# Designing a minibinder for bacterial peptide deformylase

This site on bacterial peptide deformylase poses a mixed chemical problem: acidic side chains, nonpolar groups and exposed backbone lie close together, and a binder must compensate for any water it strips from the polar ones.

Target sequence: MSIVKYGEAVLRNKTKPVVDFDDRLRKTIEQMKAKMFEANGVGLAATQVGLDLALFVAKLGEEVYAFVNPVIVPLSMEKNKDEEGCLSVPGVWVEVERFERIRLRAQYPDGKEVDLELEGYHARIVQHEVDHLNGVLIIDRIPPKKRREISEQLDEIARNN

Starting binder, 63 residues: HHHLHPLGPSPAEQARLRAKKRIFRAAKRELAKLKGSVSDEEFRRIRRAVYNLLQEKGILNVI

Co-folded model of the target and the binder:
């Protein structure tokens, strides 16, 4: 299992729902958690490991969660800006505006329902990962001027991949 | 029907995040002092090295 880099088509997929909550799914999730930890990240979406599945793992506080078939909505219009990096866009750090509070609906790996209100940094992580499951990268959430400033760096990532 | 508390950073995690943000902001201020003192290419190289170090030290986390 390797991390897919910018330029690869799978990073632009709208992912497919998981329908079978079986041992194969749980094994995939454990591999993703291990890869996230190995890469020293706090989130990892299935498309970043080449899988067209609506699934991500995230470290929220001291716990690592897996969320399957996630859907998020903002709970208010309040937003914050902070620097984000992405394992699939190495060396790129950009300021991204995110909702301060969101509601997350999903399933756990065993199929049980998730309904959580998230805020702050935890909401930021989840919005970043759900973006991946919709084929959206952090470079899509910056002004055109900023996008142009990093275009050569992005081309380099795509060539070396 | 389960009414969980919102999953946000704990007070301890918030304090750590604020401290990391202060360190990151200080690093950005020092980098800004270099702007115009070196070529644009050299500035970008130095900024990249500083950001890599901050990531190594856990000040910046890759999402």

All structures and changes in binding here come from computation, not from experiment. Each trial mutates the best design so far and is compared with it. Names such as W93 always denote target residues, while binder residues are given by position.

## Trial 1

What comes of G to L at position 8 and F to R at position 24?

Prediction: The pair is predicted to be helpful and is kept. In the binder's opening loop, leucine rests against target E119, which glycine only grazed. In its first helix, arginine trades packing on E83 for a salt bridge with D82, plausibly suiting this acidic patch.

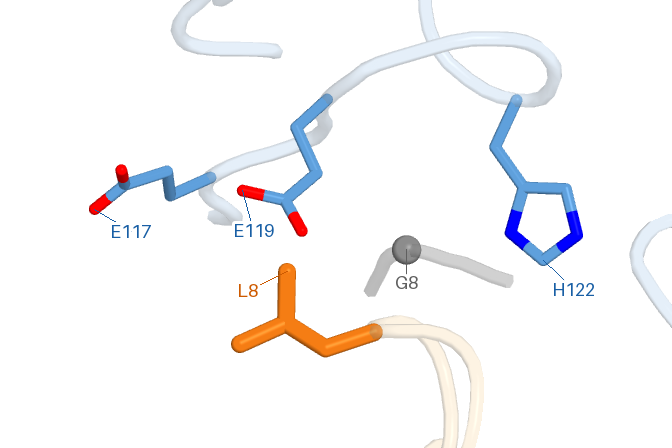
G to L at position 8 near E117, E119 and H122, with the old side chain gray, the new orange and target residues blue. In every panel, a dashed line is a polar contact in that particular model; the text goes by what most predictions agree on, which may be fewer bonds.

## Trial 2

How do K to N at position 21 and L to I at position 60 fare?

Prediction: They are predicted to weaken binding and are dropped. The shorter, neutral asparagine loses lysine's hydrogen bond to the K81 backbone and most contact with D82, a possible cause. In the binder's tail, isoleucine still meets W93.

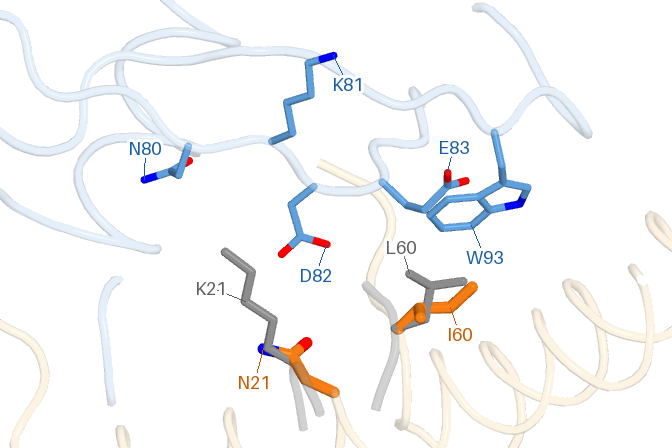
K to N at position 21 and L to I at position 60, with K81, D82 and W93.

## Trial 3

What about L to E at position 7, E to P at position 13 and R to Q at position 24?

Prediction: The predicted effect is strongly negative, so none is kept. The binder shifts, and charged glutamate gives up leucine's nonpolar packing with L60, Y65, L116 and L118. Proline loses the hydrogen bond to H122, and glutamine the salt bridge to D82.

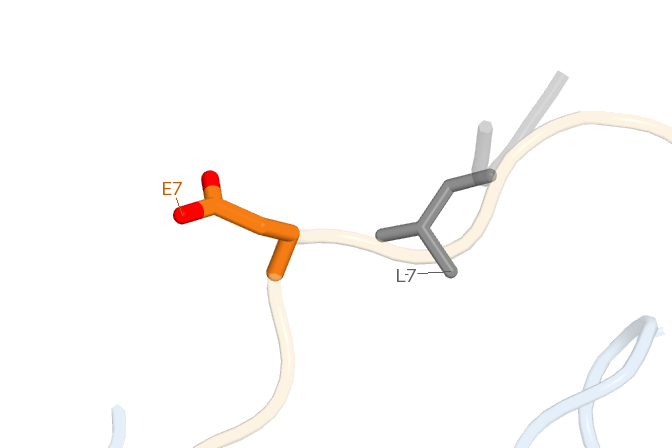
L to E at position 7, with the old binder overlaid on the new pose.

## Trial 4

What follows from L to Y at position 7, E to R at position 13 and R to E at position 25?

Prediction: This variant is far less likely to bind, by the model, and is discarded. It cannot be placed reliably, so its contacts are unknown. Tyrosine might crowd leucine's patch, or arginine disrupt the H122 hydrogen bond; position 25 previously only skimmed K81.

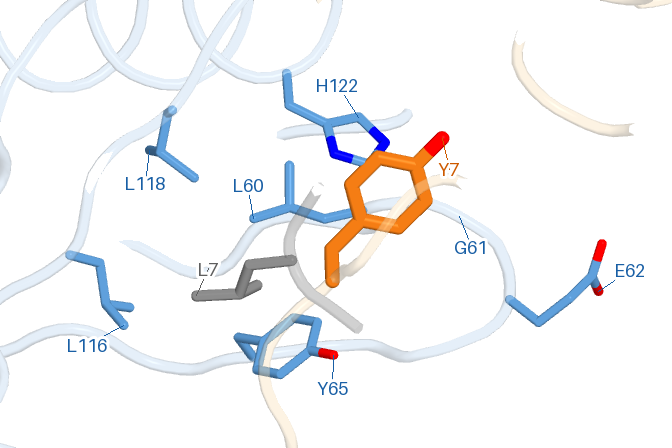
L to Y at position 7, overlaid on the earlier pose near Y65, L116 and L118.

## Trial 5

What happens with L to K at position 17 and L to H at position 60?

Prediction: The pair is predicted to be very damaging and is rejected. The leucines covered the rings of Y121 and W93, respectively. More polar replacements may suit those surfaces poorly, but no dependable arrangement emerges to show it.

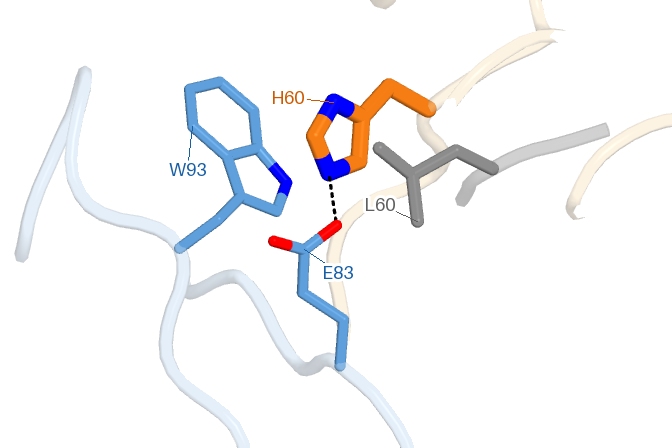
L to H at position 60, beside E83 and W93.

## Trial 6

How does the design respond to Y to F at position 51, N to D at position 61 and V to P at position 62?

Prediction: These mutations are predicted to strengthen binding and carry forward. In the second helix, phenylalanine stays against E83 and W93 without tyrosine's hydrogen bond, while in the tail aspartate retains contact with V42. Proline preserves valine's packing and backbone bond to V42, adds G41, and may stiffen the tail in its bound shape.

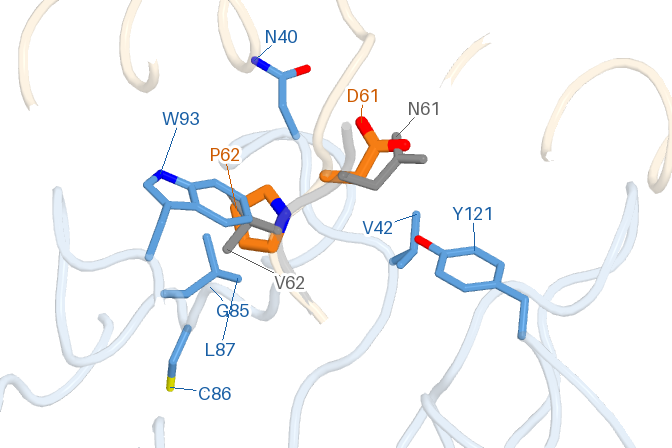
V to P at position 62 and N to D at position 61, near V42, C86, L87 and W93.

## Trial 7

What do F to Y at position 51 and L to F at position 60 do?

Prediction: They are predicted to be very harmful, and neither stays. Tyrosine keeps W93 but loses E83, while the new phenylalanine reaches E84 and G85 as well as W93. Its bulk may disturb the fit, since position 47 loses a hydrogen bond and position 28 a salt bridge.

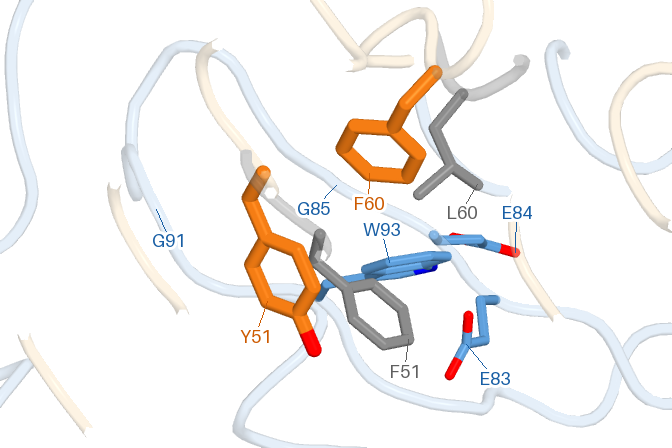
L to F at position 60 and F to Y at position 51, with E83, E84, G85 and W93.

## Trial 8

What is the effect of L to M at position 7 and F to N at position 51?

Prediction: Binding is predicted to weaken sharply, and the pair is dropped. The model settles on no trustworthy placement. Small, polar asparagine probably cannot replace a ring against W93, though methionine may also fit the L116 and L118 patch differently.

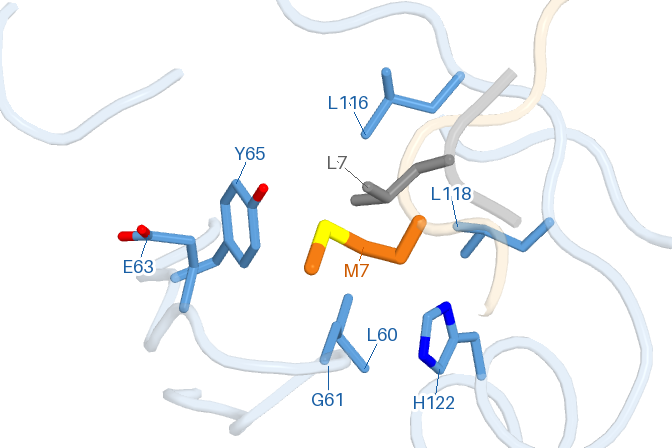
L to M at position 7, overlaid on the earlier pose beside Y65, L116 and L118.

## Trial 9

What about L to K at position 8, P to T at position 9 and I to S at position 63?

Prediction: The set is predicted to be highly damaging and is discarded. The opening loop loosens its contact with L118, E119 and H122. Serine gains a backbone bond to L87 but retains only H128 among isoleucine's packing partners, probably underfilling the pocket around V42 and I125.

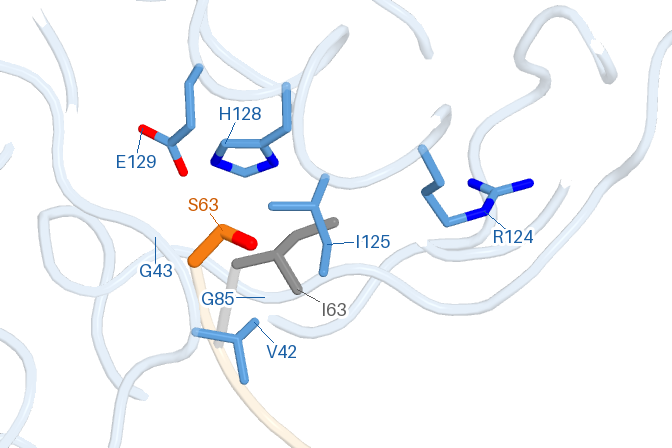
I to S at position 63, among V42, G85, I125 and H128.

## Trial 10

How do E to H at position 13, Q to W at position 55 and I to L at position 63 fare?

Prediction: By the model, the variant is much less likely to bind, so it is set aside. Histidine loses glutamate's hydrogen bonds to G61 and H122, which may matter. Tryptophan still meets W93, and leucine keeps most pocket contacts but loses V42. No single cause is isolated.

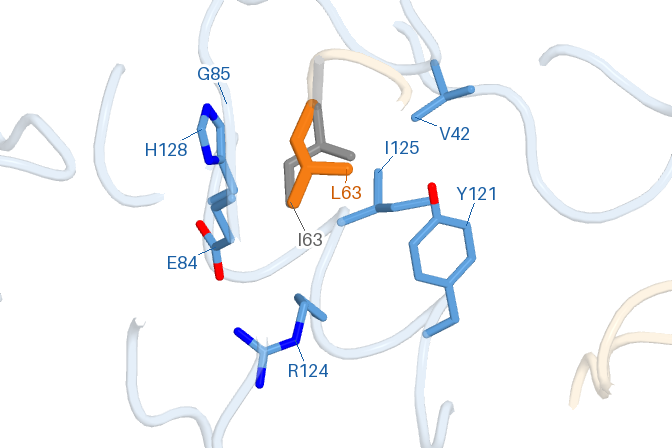
I to L at position 63, with V42, Y121, I125 and H128.

## Trial 11

What comes of L to R at position 8, P to R at position 9 and R to F at position 47?

Prediction: A large negative effect is predicted, and none is adopted. Position 9 gains a salt bridge with E119, but position 8 lets go of the target. Phenylalanine cannot reproduce arginine's salt bridge to E83 or hydrogen bond to the W93 backbone, and these losses may outweigh the gain.

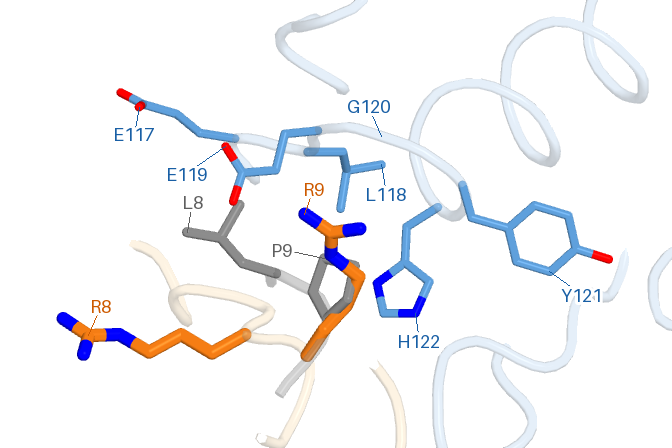
P to R at position 9 and L to R at position 8, near L118, E119 and H122.

## Trial 12

What happens with H to P at position 2, R to V at position 24 and E to R at position 41?

Prediction: The combination is predicted to be advantageous and becomes the best design so far. The new arginine in the second helix pairs with E152, where glutamate had no lasting contact. That may offset the D82 salt bridge surrendered by valine. Position 2 remains unengaged.

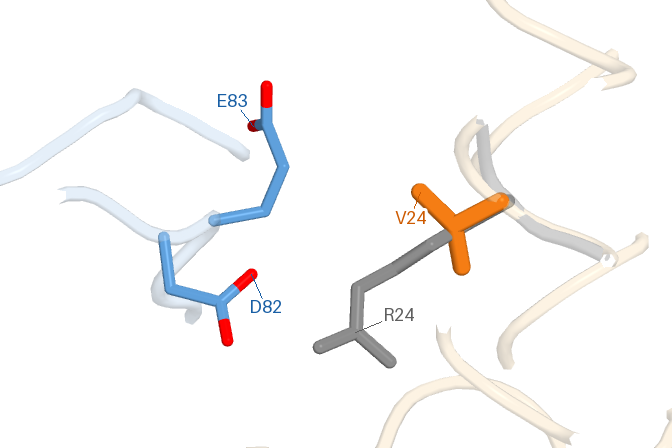
R to V at position 24, beside D82 and E83.

## Trial 13

What follows from E to Q at position 13, P to R at position 62 and I to Q at position 63?

Prediction: These are predicted to be harmful and are dropped. Position 13 loses its H122 hydrogen bond, and position 62 its packing on C86. The terminal glutamine adds hydrogen bonds, including one to E129, but they may not repay the cost of burying an amide.

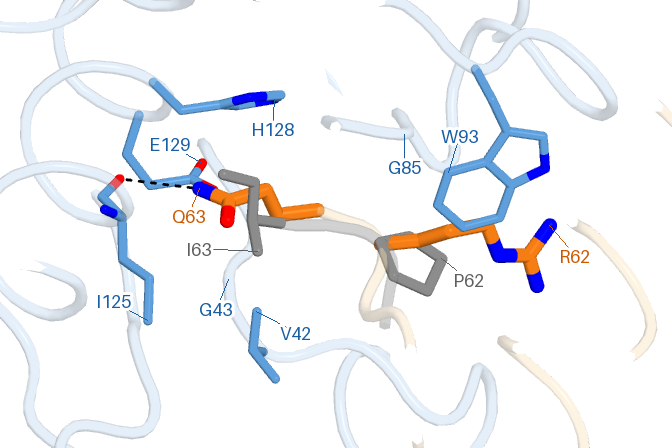
I to Q at position 63 and P to R at position 62, with V42, W93, H128 and E129.

## Trial 14

What do L to M at position 4, L to P at position 7 and R to Q at position 48 do?

Prediction: The predicted effect is negative, so none carries forward. Proline, lacking a backbone NH, loses leucine's bond to E117 and most of its packing. Position 6 takes over the nonpolar patch, and positions 4 and 48 hydrogen-bond to Y108 and Q153, apparently without fully compensating.

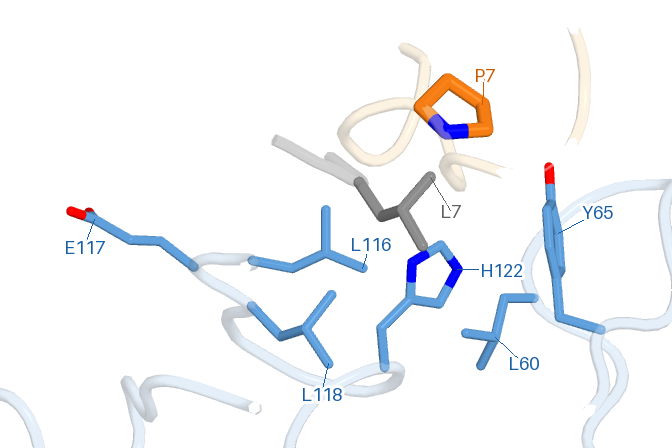
L to P at position 7, near Y65, L116, E117 and L118.

## Trial 15

What about H to N at position 5, Q to E at position 55 and D to V at position 61?

Prediction: They are predicted to be harmless but bring no clear gain and are not kept. Position 5 stays peripheral, glutamate preserves the hydrogen bond and packing with W93, and valine keeps V42 while adding G41.

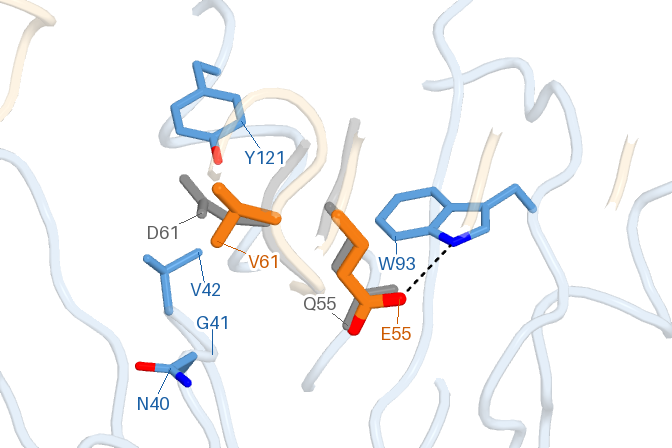
D to V at position 61 and Q to E at position 55, with G41, V42 and W93.

## Trial 16

How do H to N at position 5 and I to H at position 63 fare?

Prediction: The pair is predicted to weaken binding and is rejected. Histidine occupies the pocket but loses Y121, and position 62 loses C86. Asparagine makes no lasting contact and was tolerated in trial 15, so the more polar ring is the likelier cause.

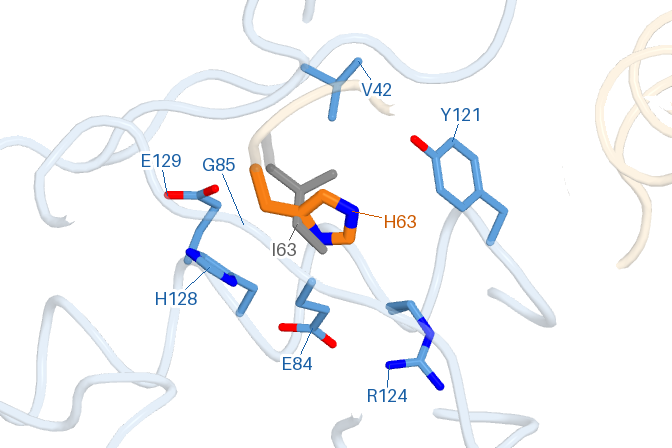
I to H at position 63, among V42, Y121, R124 and H128.

## Trial 17

What is the effect of L to R at position 7 and I to M at position 63?

Prediction: The pair is predicted to be tolerated, with little change, and the best design so far stands. Nonpolar methionine retains isoleucine's contacts except V42. Arginine leaves the Y65 and L116 patch, but the proline at position 6 moves in, perhaps compensating.

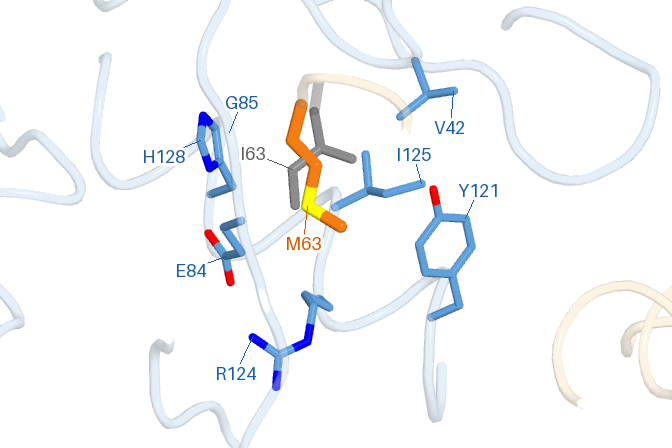
I to M at position 63, with V42, Y121, I125 and H128.

## What does this target want from a binder?

The overall best design combines trials 1, 6 and 12. By the model, it is far more likely to bind than the start, and its interface is confidently placed.

Final sequence: HPHLHPLLPSPAEQARLRAKKRIVRAAKRELAKLKGSVSDREFRRIRRAVFNLLQEKGILDPI

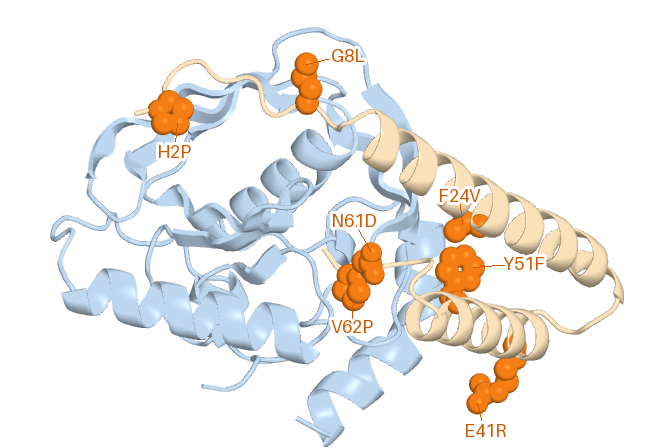
The final complex, with the target pale blue, the binder pale orange and side chains that differ from the start as orange spheres.

Because mutations came in groups, individual preferences are inferences. The predictions favor a tail whose backbone bonds to V42 and G85, with proline at position 62 and isoleucine, or possibly methionine, at 63. They favor phenylalanine at 51 and leucine at 60 against W93, leucine at 17 against Y121, and nonpolar cover for Y65 and L116, preferably leucine at 7. Around these, glutamate at 13 bonds to H122, and positive side chains at 21, 28, 41 and 47 meet the target's acids. Positions 5, 55 and 61 appear more permissive.

The predictions disfavor designs that put polar residues at 63, replace glutamate at 13 or leucine at 60, or remove the charge at 21 or 47.